Interface mutations in a nanobody modelled against a bacterial MmcQ/YjbR family protein

The surface that the nanobody covers on its target, a bacterial MmcQ/YjbR family DNA-binding protein, is built mainly from strands and loops. It presents a tryptophan, a tyrosine and methionines among charged side chains, many of them basic. All structures here are computed, so every effect on binding is a prediction and not a measurement.

Target sequence: MNIETLQTICSAFPKVTEDIKWGDHLCFLIGEKMFCVGSLSTNFTCSFKASDEDFVTLTERPSIIPAPYMARHKWVLIEEPSALTLQEWEFYVTKSYQLVKSKLPKKYQ

Starting nanobody sequence: QLQLVESGGGLVQAGGSMRLSCAASRNVDDIIMGWHRQAPGKQRELVAKIYGDDTYYADSVKGRFTISRDNTKNTVYLQMNSLKVEDTAVYYCAAWDPEYNKDYWGQGTQVTVSS

Structure prediction before any mutation:
């Protein structure tokens, strides 16, 4: 897992846009809302939104913590690529997209 | 709505020090605060950012600049030490609210470092 693989996963979802914030955050958006944020540094990290249940189970795992500035919104920070398998990466990033999209106006459904 | 007002800029000799202040119109504990700068003819660049106790510095200023905040005053500071001529720029206070993907910018304050 790296930033290019993350872009490939996220760009496959309908109506996704990208934005680079503050030099080192590649943000993936649906309807102007972020659902996934990858680091552009050599040390890949990634944050995404989790369900209430997944937030609890994921943050109990090694190298997965509540996201420092988004924890109250059930975002997690994946501190290294190996903290998830590729299948888990695809599963949880897809679920983050769906969670964020579900709260958007009808035109994004 | 969030308003940001910078102060503290001006003229300083190389090797000198200066502190910039950024007053926010409301509590900003939940968002990322920082400083960007834009030198003449250059693109705006991130200088430093802070969220809670977590800080980040551009390589060009690391060890010379310190970002801090006073939550009781809704104010963020940039302490600039060992200033160089290449630090000459307009310095902008900024905030990024990741929940809404919303940026807020101050008007900027000029910092001029003379040799």
């Amino acid at each position: 897992m790296n930033i290019e693989t993350l872009q490939t996963i996220c760009s496959a979802f309908p109506k996704v846009t990208e934005d680079i914030k503050w030099g080192d955050h590649l943000c993936f958006l649906i309807g102007e809302k972020m659902f996934c944020v990858g680091s552009l540094s050599t040390n890949f990290t990634c944050s995404f939104k989790a369900s209430d249940e997944d937030f609890v189970t994921l943050t109990e795992r090694p190298s997965i913590i509540p996201a420092p500035y988004m924890a109250r919104h059930k975002w997690v920070l994946i501190e290294e690529p190996s903290a998830l398998t590729l299948q888990e990466w695809e599963f949880y990033v897809t679920k983050s997209y769906q969670l964020v999209k579900s709260k958007l106006p009808k035109k994004y459904q | 709505q969030l308003q940001l007002v910078e102060s503290g800029g001006g003229l300083v000799q190389a090797g000198g020090s200066m502190r910039l202040s950024c007053a926010a119109s409301r509590n900003v504990d939940d968002i990322i605060m920082g400083w960007h700068r834009q030198a003449p003819g250059k693109q705006r660049e991130l200088v430093a950012k802070i969220y809670g106790d977590d800080t980040y510095y551009a390589d060009s200023v690391k060890g010379r600049f310190t970002i801090s905040r006073d939550n009781t005053k809704n104010t963020v500071y940039l302490q600039m030490n060992s200033l160089k001529v290449e630090d000459t720029a307009v310095y902008y206070c900024a905030a990024w609210d990741p929940e809404y993907n919303k940026d807020y910018w101050g008007q900027g304050t000029q910092v001029t470092v003379s040799s």

Numbering is sequential along each chain and follows no antibody scheme. Every mutation is made in the binder, on the running best, which at first is the starting nanobody.

The first mutant combines p.Tyr51Ile in CDR2 with p.Trp96Thr in CDR3. Tyr51 lies against target Pro68 and Tyr69 and hydrogen-bonds to the Pro68 backbone, while Trp96 spans target Lys21, Trp22, His25, Cys27 and Met34. The pair is predicted to be harmful. No reliable binding arrangement emerges. Replacing both aromatic rings with smaller, branched side chains probably removes much of the packing surface, but neither mutation can be blamed alone.

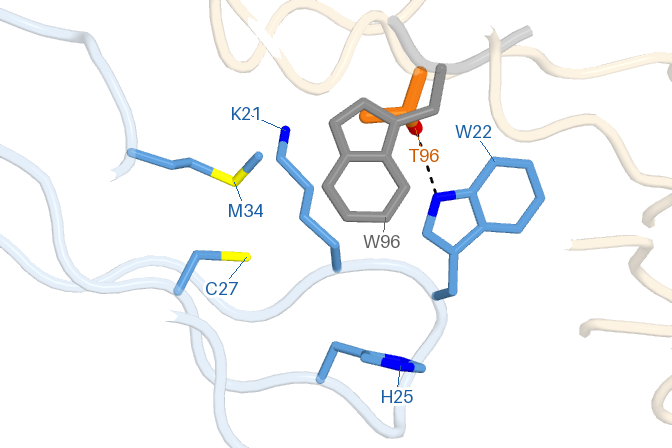
The p.Trp96Thr site, with the old side chain in gray, the new one in orange, and target Lys21, Trp22, His25, Cys27 and Met34 in blue. Only one of the repeated predictions is pictured each time, with dashes for its possible hydrogen bonds; some don't hold up in repeat predictions, and the text doesn't count them.

In CDR3, p.Asp103Val replaces a residue that forms a salt bridge with target Lys21. This mutant is expected to be a weaker binder. Its position on the target is uncertain, but valine cannot pair with a lysine's charge, which is the likely cost.

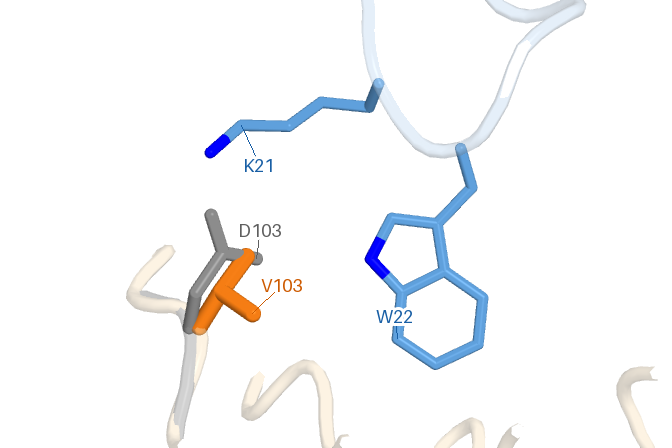
The p.Asp103Val mutant laid onto the earlier pose, beside target Lys21 and Trp22.

Binder Ala95, also in CDR3, only grazes target Trp22, and p.Ala95Val enlarges it. The mutation is predicted to be harmful. The complex cannot be modelled with confidence; one possibility is that the added bulk disturbs the binder's neighbouring Ala94 and Trp96, which both rest on that tryptophan.

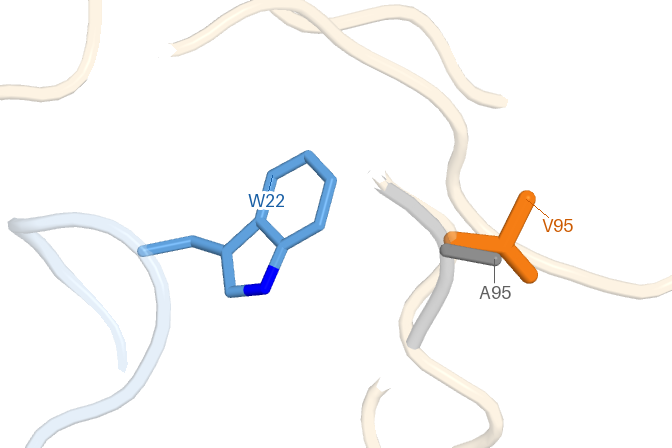
The p.Ala95Val site with target Trp22.

The mutation p.Asn101Val alters a CDR3 residue that sits against target Leu29 and Met34. A weaker binder is expected, and no dependable contacts can be assigned. Although valine might seem suited to these nonpolar partners, the shape or polar amide of asparagine may matter more.

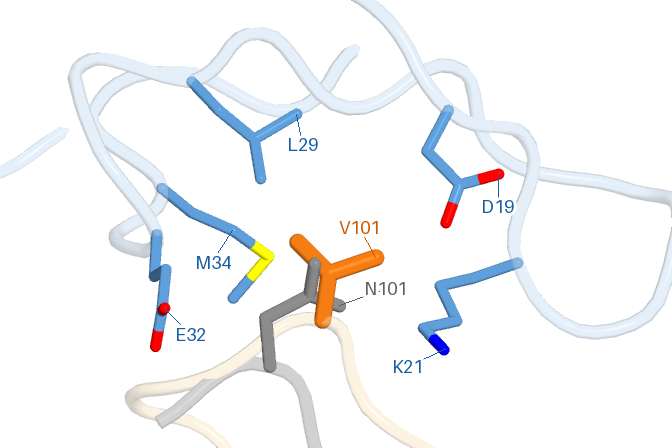
The p.Asn101Val site with target Asp19, Lys21, Leu29, Glu32 and Met34.

With p.Tyr51Arg, arginine replaces the CDR2 tyrosine that contacts target Pro68 and Tyr69. The exchange is predicted to be harmless, though no gain, and the starting nanobody remains the running best. Arg51 gives up Pro68 but still lies against target Tyr69, which binder Asp30 now also touches. The long arginine side chain can plausibly stand in for a ring against this aromatic surface.

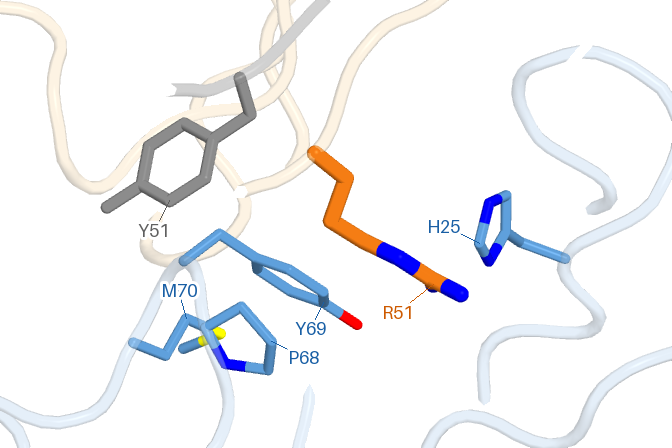
The p.Tyr51Arg site with target His25, Pro68, Tyr69 and Met70.

The next mutant carries p.Ile32Leu in CDR1 and p.Glu99Asp in CDR3. Ile32 touches target Trp22 and Tyr69. Glu99 rests on target Met70 and His73, hydrogen-bonds to that histidine and forms a salt bridge with target Arg72. Together the mutations are predicted to be helpful, and both enter the running best. Leu32 keeps the same partners, and Asp99 retains the links to target Arg72 and His73 while leaving Met70.

The nanobody also shifts. Its Leu46 reaches target Gly23, its Tyr100 backbone hydrogen-bonds to target Lys33, its Trp96 trades target Lys21 and His25 for Met70, and its Tyr51 no longer rests on target Pro68. These conservative changes may let the whole interface settle more favorably, although their separate contributions are unknown.

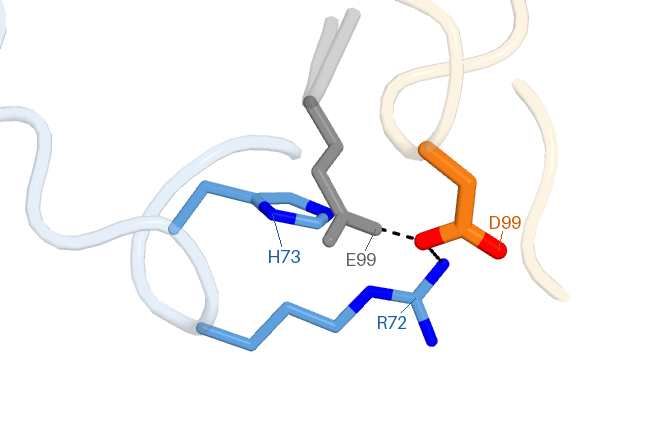
The p.Glu99Asp site with target Arg72 and His73, the old binder laid onto the new pose.

In CDR1, p.Ile31Phe changes a residue with no persistent contact with the target. The mutant is expected to be a much weaker binder and cannot be placed reliably. Interface contacts do not explain this, though the larger ring might distort the loop that carries binder Leu32.

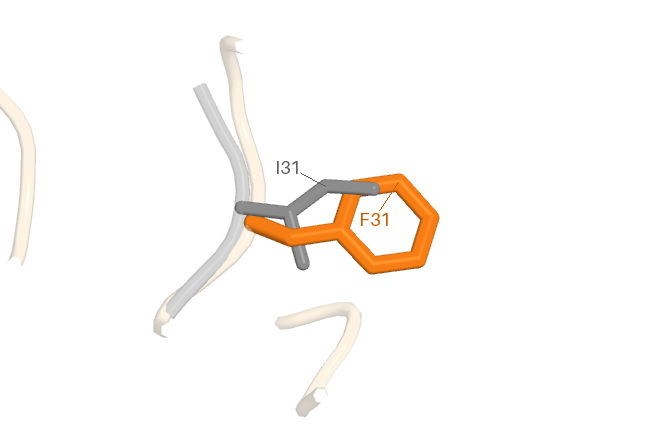
The p.Ile31Phe mutant laid onto the earlier pose, with no target residue near enough to draw.

Binder Pro98 in CDR3 leans on target Met70, and p.Pro98Ile swaps it for a larger nonpolar residue. This is predicted to be harmful. The new contacts are uncertain, but proline restricts the backbone, and its loss may loosen a loop shape that suits the target.

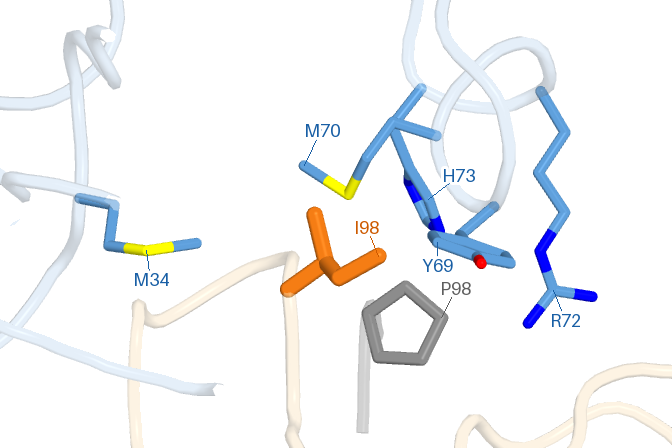
The p.Pro98Ile mutant laid onto the earlier pose, near target Met34, Tyr69, Met70, Arg72 and His73.

Adjacent CDR3 residues change in the mutant with p.Asp99Glu and p.Tyr100Lys. Asp99 engages target Arg72 and His73, and the Tyr100 backbone bonds to target Lys33. The result is expected to be a weaker binder, with no well-defined complex. Lysine may be repelled by this basic patch, and the longer acid may fit the shifted interface less well, but the effects cannot be separated.

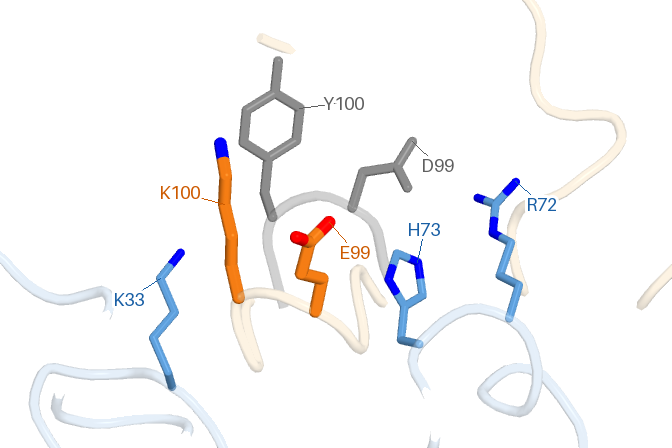
The p.Asp99Glu and p.Tyr100Lys mutant laid onto the earlier pose, with target Lys33, Arg72 and His73.

At the base of CDR3, p.Ala94Met lengthens a side chain that lies directly against target Trp22. The mutation is predicted to be very harmful. Modelling yields no trustworthy arrangement, and a reasonable inference is that methionine fills the space the target's tryptophan needs.

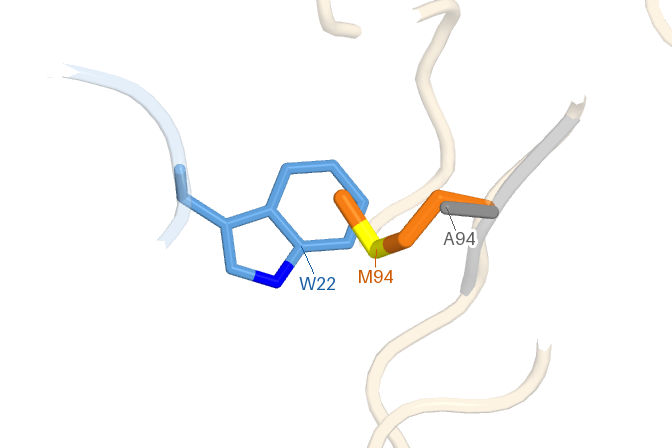
The p.Ala94Met mutant laid onto the earlier pose, with target Trp22.

The CDR2 mutation p.Tyr56Asp puts an acid in place of a ring that makes no lasting target contact. This mutant is expected to be a stronger binder and becomes the running best. Asp56 has no regular partner either, so contacts leave the gain unexplained. A longer-range attraction to the target's basic residues is possible.

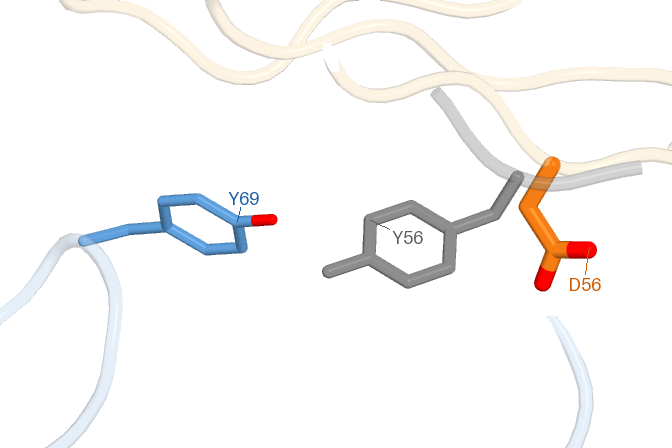
The p.Tyr56Asp site with target Tyr69.

In CDR1, p.Asp29Ile removes an acid that likewise stands clear of the target. The change is predicted to be harmless but brings no advantage and is not kept. Ile29 stays out of the interface, and a contact between binder Pro98 and target His73 lapses without evident cost. The position is probably tolerant because it has no partner to lose.

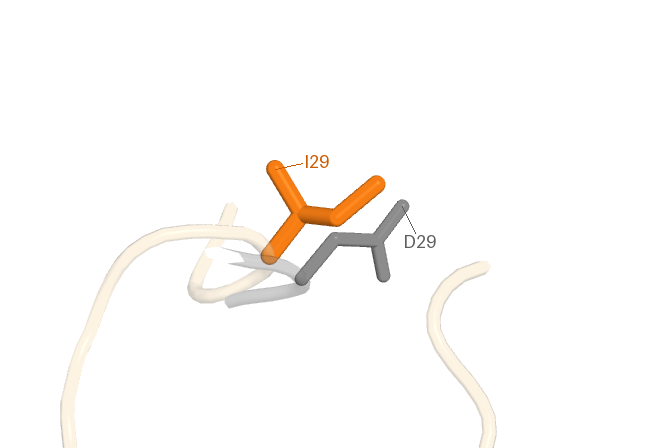
The p.Asp29Ile site, with no target residue near enough to draw.

Binder Tyr100 meets target Lys33 through a backbone hydrogen bond, and p.Tyr100Glu makes its side chain acidic. The mutation is predicted to be helpful and is carried forward. Glu100 preserves the backbone bond, framework His36 of the binder gains a hydrogen bond to the target's Trp22 backbone, and binder Pro98 eases away from target His73. Glutamate forms no steady salt bridge, but negative charge near target Lys33 may be favorable. That reading also fits the setback in the double mutant that placed lysine here.

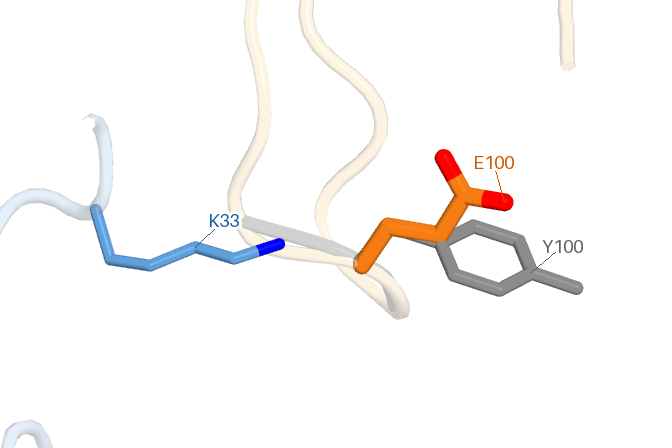
The p.Tyr100Glu site with target Lys33.

In this running best, binder Pro98 only brushes target Tyr69, Met70, Arg72 and His73, and p.Pro98Ile is made in the new setting. The mutant is expected to be a weaker binder. Ile98 does make contact with target Met34, Tyr69 and Met70, but the nanobody moves. Binder Asp30 and Lys49 gain salt bridges to target Arg72 and Asp24, respectively, while binder Asp56 comes close to the like-charged Asp24. The binder loses its His36 bond to target Trp22, its Trp96 contact with target Met70 and its Asp99 salt bridge to target Arg72. Since isoleucine fares worse in both backgrounds, the loop shape set by proline appears to be worth more than extra local packing.

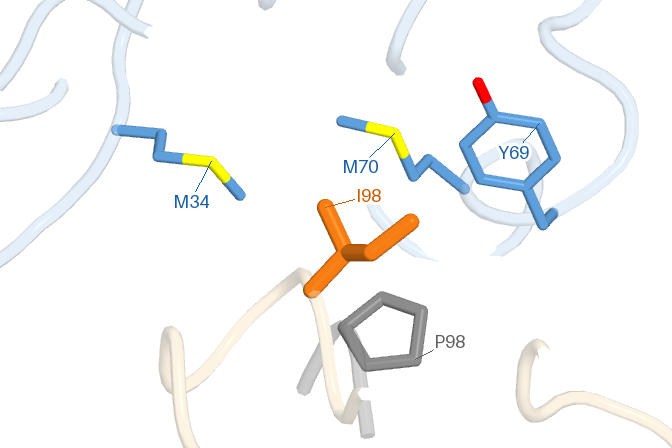
The p.Pro98Ile site with target Met34, Tyr69 and Met70, the old binder laid onto the new pose.

Another mutant joins p.Asp30Tyr in CDR1 to p.Tyr51Ile in CDR2. Asp30, originally paired with target Arg72, has no stable partner at this stage, and Tyr51 rests on target Tyr69. The combination is predicted to be strongly harmful. Both new side chains touch that tyrosine, and the nanobody is displaced. Its Lys49 pairs with target Asp24 and its Trp96 regains target Lys21, but its Asp56 again approaches the acidic Asp24. Meanwhile binder His36 loses its hydrogen bond to target Trp22, and binder Leu46 and Trp96 leave target Gly23 and Met70, respectively. The resemblance to the preceding mutant suggests an unfavorable alternative seating, though it cannot be traced to either mutation alone.

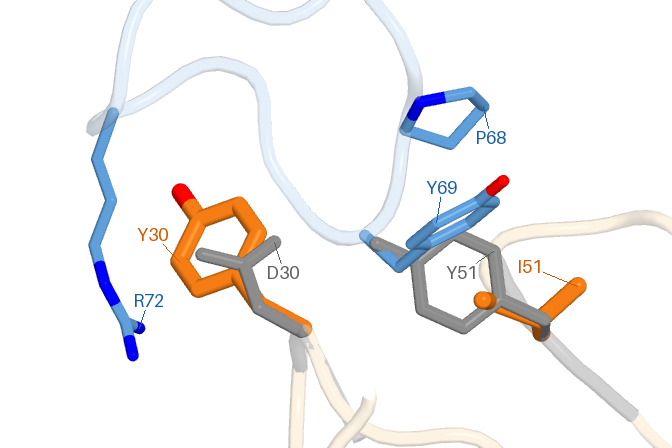
The p.Tyr51Ile and p.Asp30Tyr sites with target Pro68, Tyr69 and Arg72, the old binder laid onto the new pose.

The mutation p.Asp103Glu extends the CDR3 acid, which now lies against target Lys21, forms a salt bridge with it and hydrogen-bonds to target Trp22. The extension is predicted to be harmless, and the running best stays as it is. Glu103 keeps the salt bridge and the hydrogen bond. Elsewhere, binder Asp54 bonds to target Tyr69 and binder Pro98 meets target Met70, while binder His36 loses its bond to the target backbone. Set beside the valine mutant, this suggests that charge matters more here than length.

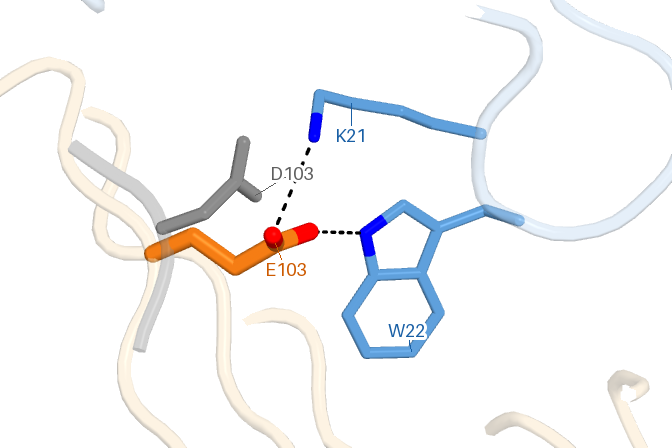
The p.Asp103Glu site with target Lys21 and Trp22.

In CDR1, p.Val28Ile adds a carbon to a residue that has no sustained contact with the target. A stronger binder is expected, and the mutation is retained. Ile28 also stays off the target, so the contacts offer no explanation, though better packing within the loop is conceivable.

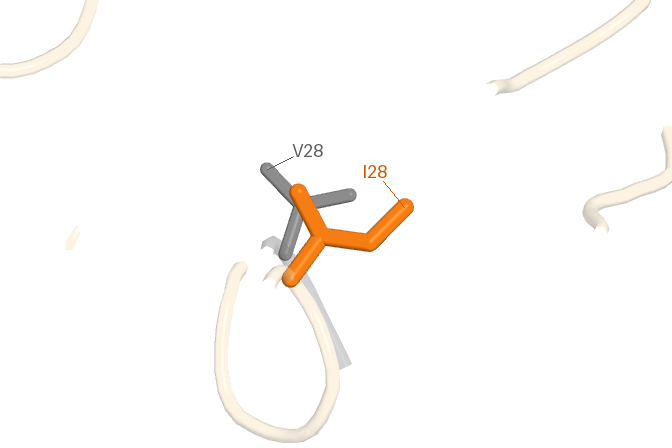
The p.Val28Ile site, with no target residue near enough to draw.

The best design overall carries p.Val28Ile, p.Ile32Leu, p.Tyr56Asp, p.Glu99Asp and p.Tyr100Glu. It is expected to be a much stronger binder than the starting nanobody, although confidence in its modelled interface is only moderate.

Final nanobody sequence: QLQLVESGGGLVQAGGSMRLSCAASRNIDDILMGWHRQAPGKQRELVAKIYGDDTDYADSVKGRFTISRDNTKNTVYLQMNSLKVEDTAVYYCAAWDPDENKDYWGQGTQVTVSS

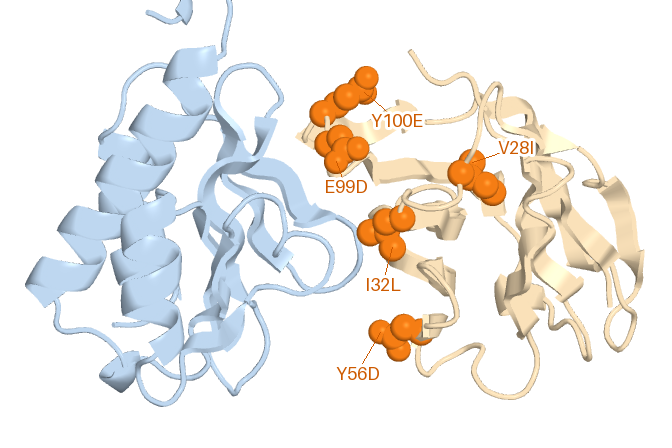
The final complex, with the target in pale blue, the binder in pale orange and the side chains that differ from the start as orange spheres.

The predictions favor a binder that encloses target Trp22. Binder Leu32, His36, Leu46, Lys49, Ala94 and Trp96 surround this residue, with His36 and Lys49 also bonding to its backbone, and nearby framework Arg44 pairs with target Asp19. Small side chains are preferred at binder positions 94 and 95. The large ring of Trp96, which also reaches target Met34 and Met70, seems worth keeping, although it is never changed alone. Asparagine is favored over valine at binder position 101, where it lies against target Lys33 and Met34 and bonds to the Met34 backbone. At binder position 51, either tyrosine or arginine can cover target Tyr69.

Around this core, the predictions favor acids facing the target's basic residues: aspartate at binder position 99 for Arg72 and His73 (introduced together with binder Leu32), glutamate at 100 near Lys33, and either acid at 103 for Lys21. They also favor binder Ile28, Ile31, Asp56 and Pro98, which make little or no direct contact. They weigh against crowding the target's tryptophan, removing the charge at position 103, placing a bulky ring at 31, and gaining local hydrophobic contact at the price of shifting the rest of the interface.